Scientist: The target is a methyltransferase small domain-containing protein from a Halobacteriovoraceae bacterium: MDYHQPRFYHFSEDSIWLSKKASELSPNACSVLDIGCGSGVVGIETLNRLKSPKELILLEPQVEFLEYIQNNLEFIKRNIEVEIVNQTLERFNPGRKYDLIVSNPPYFNPKESRPSRDINRLKCRTFENLNLFDFVQLAIGHLNPSGEFYFLARQENPDVKKILSELKGFKVIDQFKDVLLLNFVHE

The starting minibinder is: MKIIIDLDPPSLSVTADYGDRTVTIRPYDYPPDLTPAERIDILRASDSSPEIRAALDEAEREVRR

Where is the site?

Colleague: It spans the target's strand from I80 to N86, nearby loops, and a helix bearing L66, Q70 and L73. Here, residues numbered above 60 are the target's, and the rest the binder's. All structures and binding effects come from computer models, not measurements.

Scientist: The starting design is the current lead. Does it attach better after S49->D, in a loop?

Colleague: S49 has no reliable contacts, since this binder has no trustworthy pose. Predicted attachment is about as before. D49 only grazes Q70.

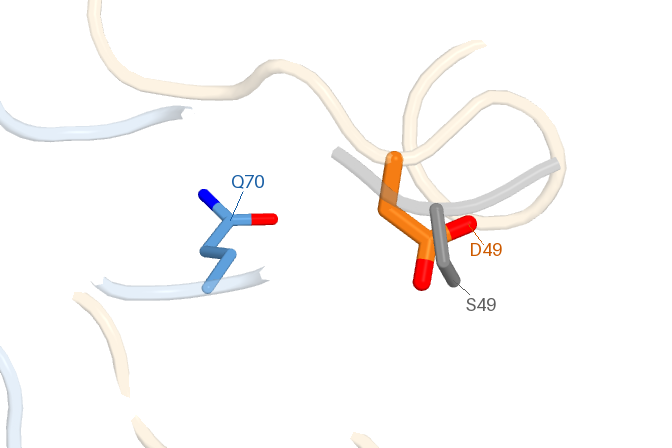
S49->D near Q70, with the old side chain gray, the new one orange and target residues blue. These views use one predicted model apiece and draw its polar contacts as dashes; the description keeps to bonds found in a majority of the models.

Scientist: Would ordering R21->I and T24->Y, in strand 3, with D29->L in a loop, give me a better binder?

Colleague: A worse one, by prediction. Neither version docks convincingly, so contacts cannot explain why.

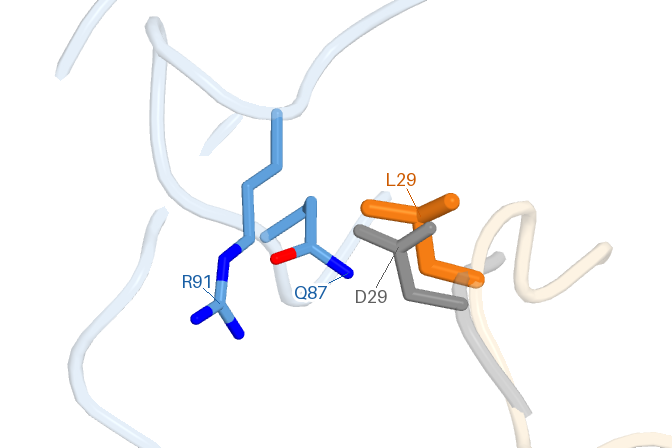
D29->L near Q87 and R91, with the old binder laid onto the new pose.

Scientist: Predict the consequence of T24->L for target engagement.

Colleague: No change is expected. The pose remains uncertain with either side chain.

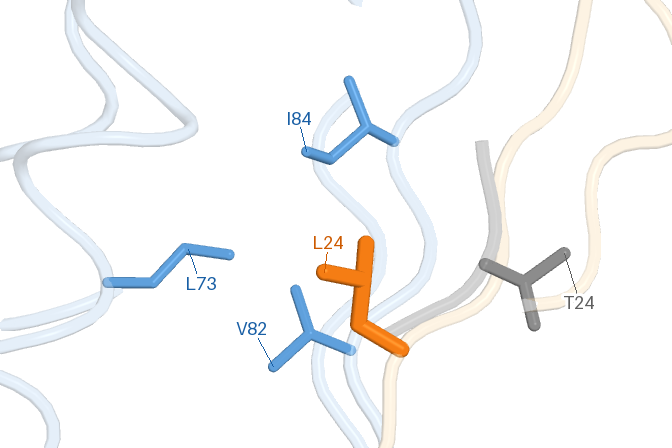
T24->L near L73, V82 and I84.

Scientist: Say we engineer Y28->Q, Y30->L and P31->A into the loop after strand 3. Gain, loss or no real change?

Colleague: A predicted gain, making this the current lead. A credible pose appears, with Q28 hydrogen-bonding to N86, backbone to backbone. L30 and A31 make no lasting contact. The altered loop may help strand 3 pair with the target's strand, but no single mutation can be credited.

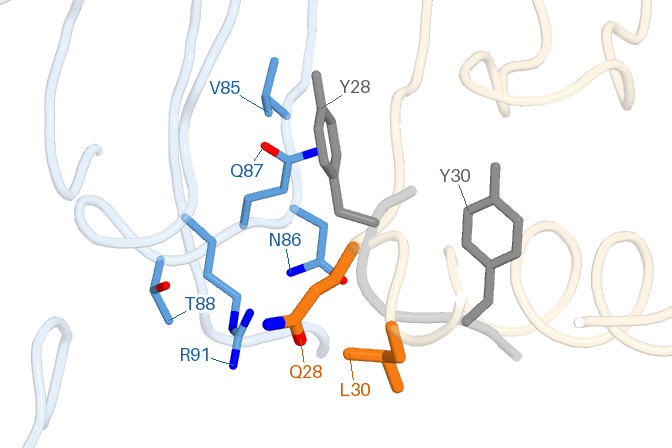
Y28->Q and Y30->L near V85, N86, Q87, T88 and R91.

Scientist: Quick question: T22, in strand 3, pairs its backbone with V82. Does T22->R improve binding?

Colleague: Predicted binding stays about the same, so T22 stays. R22 keeps the pairing and packs against E81 in a salt bridge, while R21 gains a hydrogen bond to R78's backbone. Exposure to water may make the charge pair worth little.

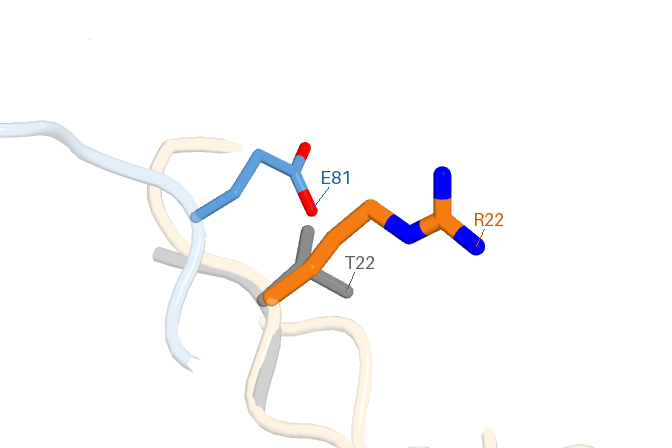
T22->R beside E81.

Scientist: The backbone of S46, in helix 1, hydrogen-bonds to Q70. What happens to affinity with S46->V?

Colleague: Modelled affinity falls sharply, and the pose becomes unreliable. Valine branches close to the backbone, which may disturb the helix where it meets Q70.

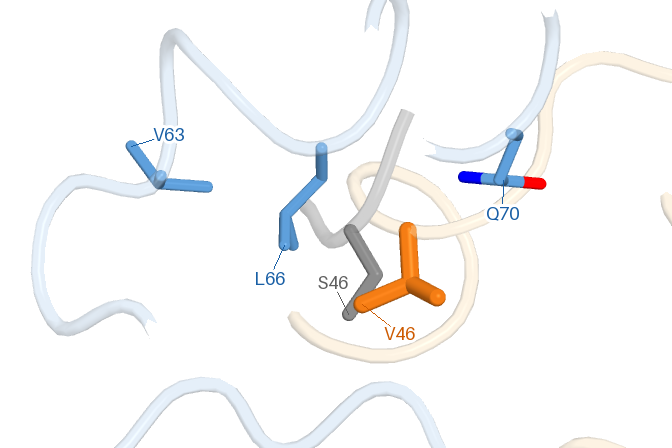
S46->V near V63, L66 and Q70, with the mutant laid onto the earlier design's pose.

Scientist: T24 pairs its backbone with V82 and I84 and rests against E83. Does the binder attach better after T24->I?

Colleague: No, far less well in the model, with no dependable pose left. Isoleucine normally suits strands, so perhaps threonine's smaller size or hydroxyl matters beside the acidic E83.

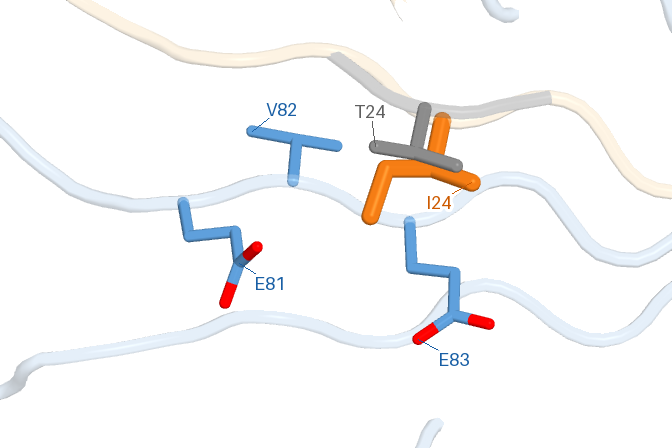
T24->I beside E81, V82 and E83.

Scientist: Back to T22 and its pairing with V82. Would ordering T22->S give me a better binder?

Colleague: An equivalent one is predicted, so the current lead stands. S22 pairs with both I80 and V82, and D20 leans on N79. This position seems to work mainly through its backbone.

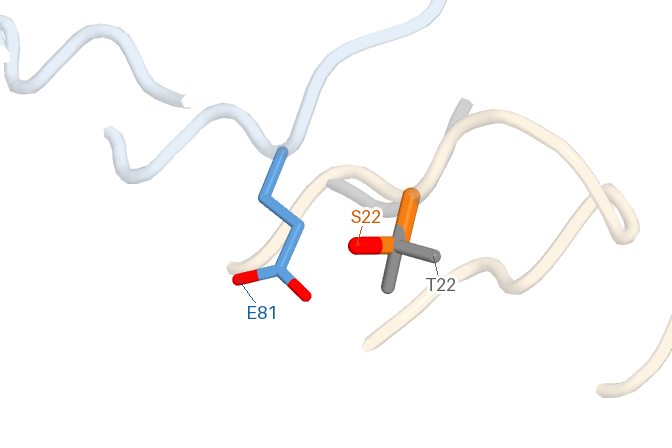
T22->S beside E81.

Scientist: R21 lies against V82 and hydrogen-bonds to the backbones of L73 and I76. Predict the consequence of R21->K.

Colleague: Stronger engagement is predicted, and this becomes the current lead. K21 nestles against L73 and I76. Elsewhere, D20 pairs its backbone with I80 and D29 forms a salt bridge with R91. Lysine's slimmer chain may fit this hydrophobic patch better, letting the strand settle.

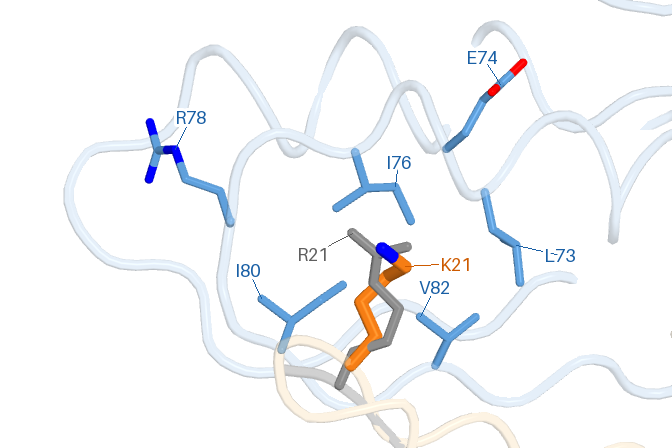
R21->K among L73, E74, I76, R78, I80 and V82.

Scientist: T22 now pairs with I80 and V82. R26, also in strand 3, pairs with I84 and N86 and packs against E83 in a salt bridge. A45, in helix 1, has no stable contact. Say we engineer T22->F, R26->H and A45->W. Gain or loss?

Colleague: A predicted loss. The backbone pairing survives, H26 hydrogen-bonds to E83 and rests on V85, and W45 reaches V63. Losing the salt bridge may be the cost, though the three mutations cannot be separated.

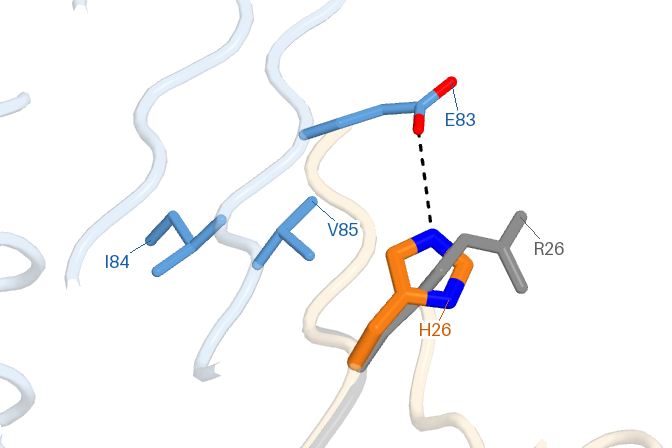
R26->H beside E83, I84 and V85.

Scientist: Loop residue D20 pairs with I80, R26 bridges to E83, and S46 bonds to Q70. Do D20->V, R26->I and S46->Q together improve binding?

Colleague: No, predicted binding is worse. V20 merely brushes R78, N79 and I80. I26 keeps its backbone bonds and lies on V85, but cannot form the salt bridge. Q46 keeps the Q70 bond and meets L66, and P27's backbone bonds to Q87. Those additions apparently fail to repay the lost polar contacts.

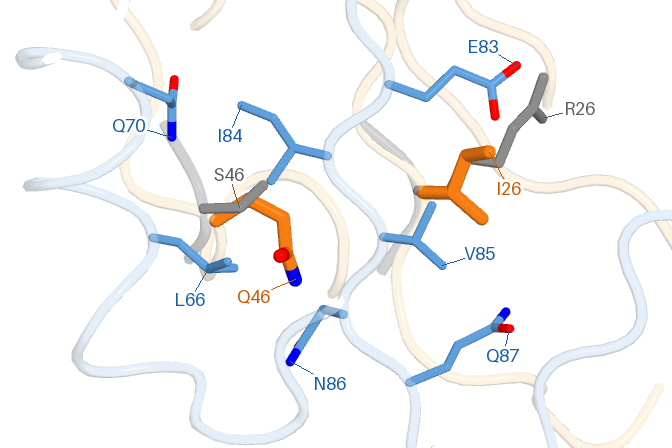
R26->I and S46->Q near L66, Q70 and the stretch from E83 to Q87.

Scientist: In the current lead, T24 still pairs with V82 and I84. What happens to affinity with T24->I now that K21 is present?

Colleague: Predicted affinity falls again, though the pose holds. I24 keeps the pairing and packs against E83, but the distant D29 bridge to R91 disappears. A subtle shift of the strand could be responsible.

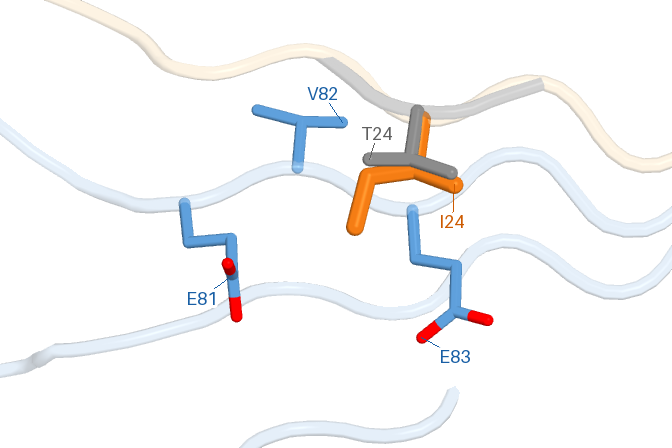
T24->I beside E81, V82 and E83.

Scientist: I25, in strand 3, packs against Q70 and I84. A45 has no regular partner, and loop residue D47 skims Q70. Does the binder attach better after I25->A, A45->K and D47->G?

Colleague: Less well, the model suggests. A25 hardly reaches I84, K45 grazes V63, G47 brushes E67 and Q70, and S46 loses its Q70 bond. Removing isoleucine's bulk is a plausible cause, but it is not isolated.

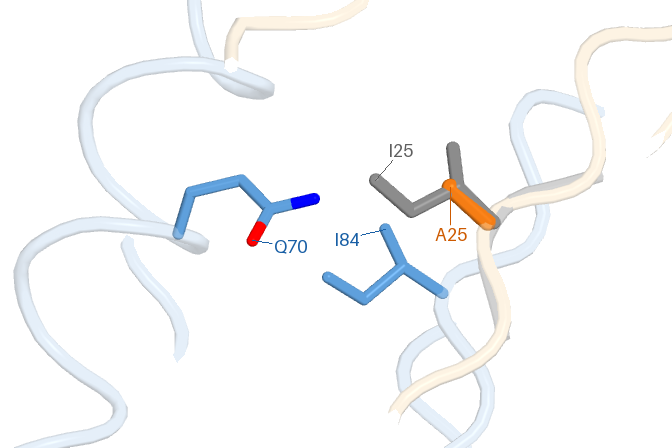
I25->A near Q70 and I84.

Scientist: D20 has that backbone bond with I80. Would ordering D20->P give me a better binder?

Colleague: A much worse one is predicted, without a credible pose. Proline lacks an amide hydrogen and restricts the backbone, either of which could disrupt this end of the pairing.

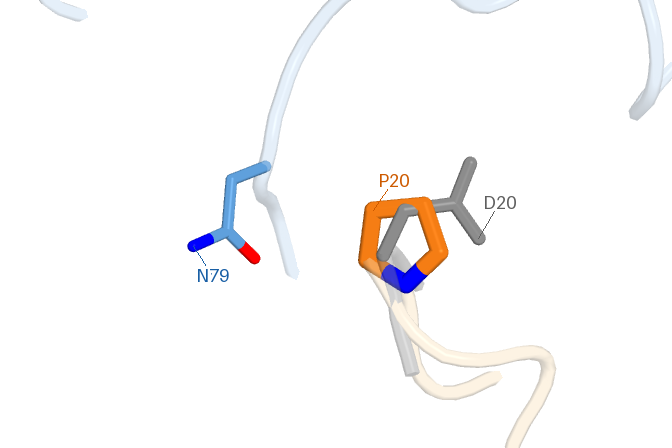
D20->P near N79.

Scientist: S49 makes no persistent contact in the current lead. Predict the consequence of S49->D in this background.

Colleague: Stronger engagement is expected this time, and the mutant becomes the current lead. D49 has no persistent contact either, so the interface does not explain the gain. An effect on the binder's own loop is possible.

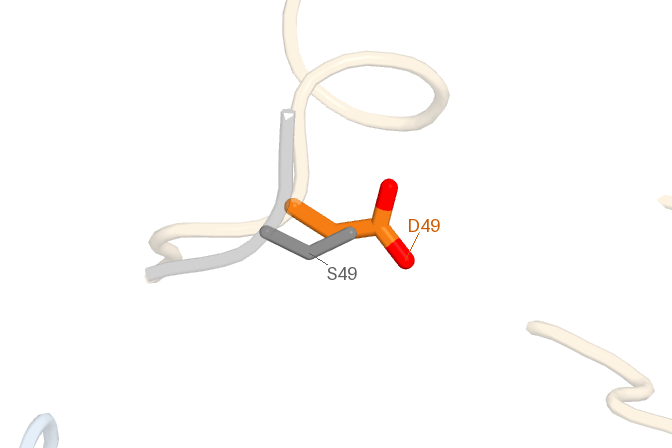
S49->D, with no target residue close enough to be drawn.

Scientist: Say we engineer I25->L, where isoleucine packs against Q70 and I84. Gain, loss or no real change?

Colleague: No real predicted change, so I25 stays. L25 packs against L66 and I84. D47 gains a hydrogen bond to Q70, while S48's backbone loses one. Similar hydrophobic bulk seems to serve equally well.

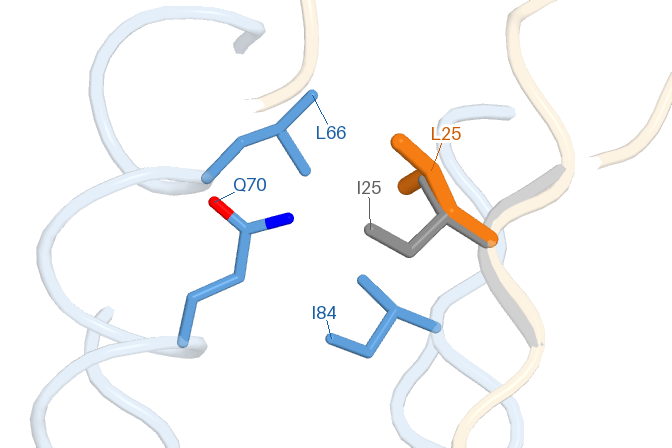
I25->L among L66, Q70 and I84.

Scientist: P27, just past strand 3, only brushes N86. Does P27->S improve binding?

Colleague: No, predicted binding is far worse. S27 still brushes N86 and S48 gains a hydrogen bond to N71, but K21 leaves I76, Q28 stops packing against N86, and S46 loses its Q70 bond. Proline's rigidity probably holds several contacts in place.

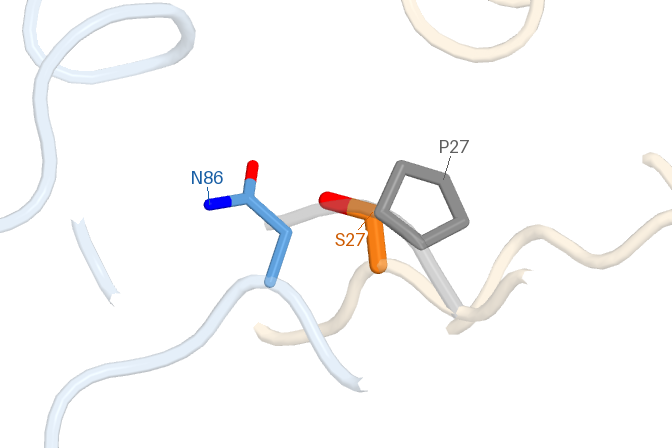
P27->S near N86.

Scientist: D47 makes only glancing contact with Q70. What happens to affinity with D47->L?

Colleague: Predicted affinity rises, making this the current lead. L47 also just skims Q70, so contacts offer no explanation. Removing a negative charge near the target's E67 might help.

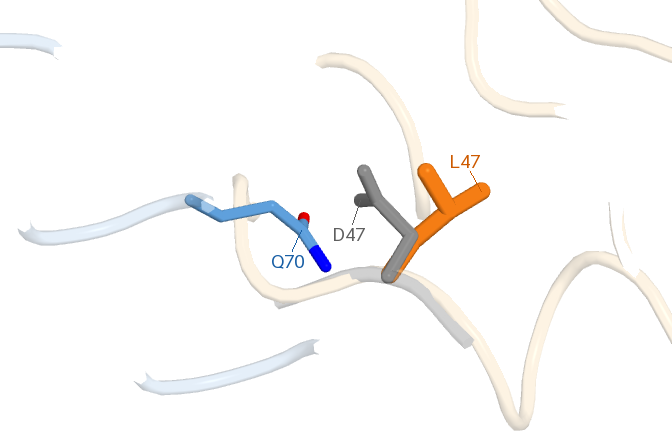
D47->L near Q70.

Scientist: Which design is best overall?

Colleague: That one, combining R21->K, Y28->Q, Y30->L, P31->A, D47->L and S49->D. It is predicted to bind far better than the start, with a confidently modelled interface: MKIIIDLDPPSLSVTADYGDKTVTIRPQDLAPDLTPAERIDILRASLSDPEIRAALDEAEREVRR

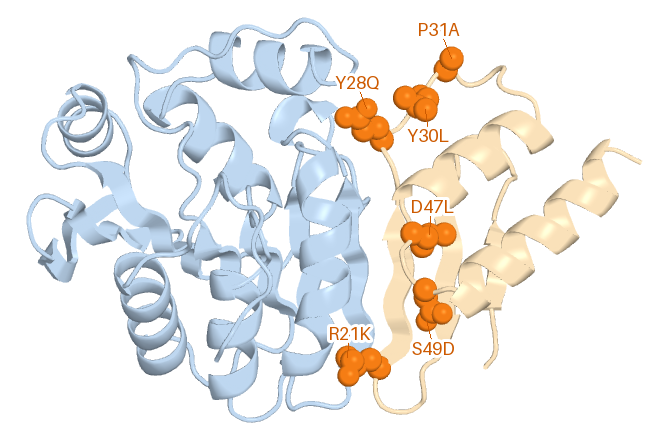
The final complex, with the target pale blue, the binder pale orange and side chains that differ from the start as orange spheres.

Scientist: What does this target want from a binder?

Colleague: The predictions favor a strand that pairs with the target's I80, V82, I84 and N86 through the backbones of binder positions 20, 22, 24, 26 and 28. Position 22 tolerates serine or arginine, while 24 prefers threonine to isoleucine. Along that strand, they favor lysine at 21 against L73 and I76, valine at 23 against L73, isoleucine or leucine at 25 against I84, and probably arginine at 26 for E83.

They also favor P27 followed by the altered loop, backbone bonds from S46 and S48 to Q70, and, for less clear reasons, L47 and D49. They argue against proline at 20, valine at 46 and serine at 27.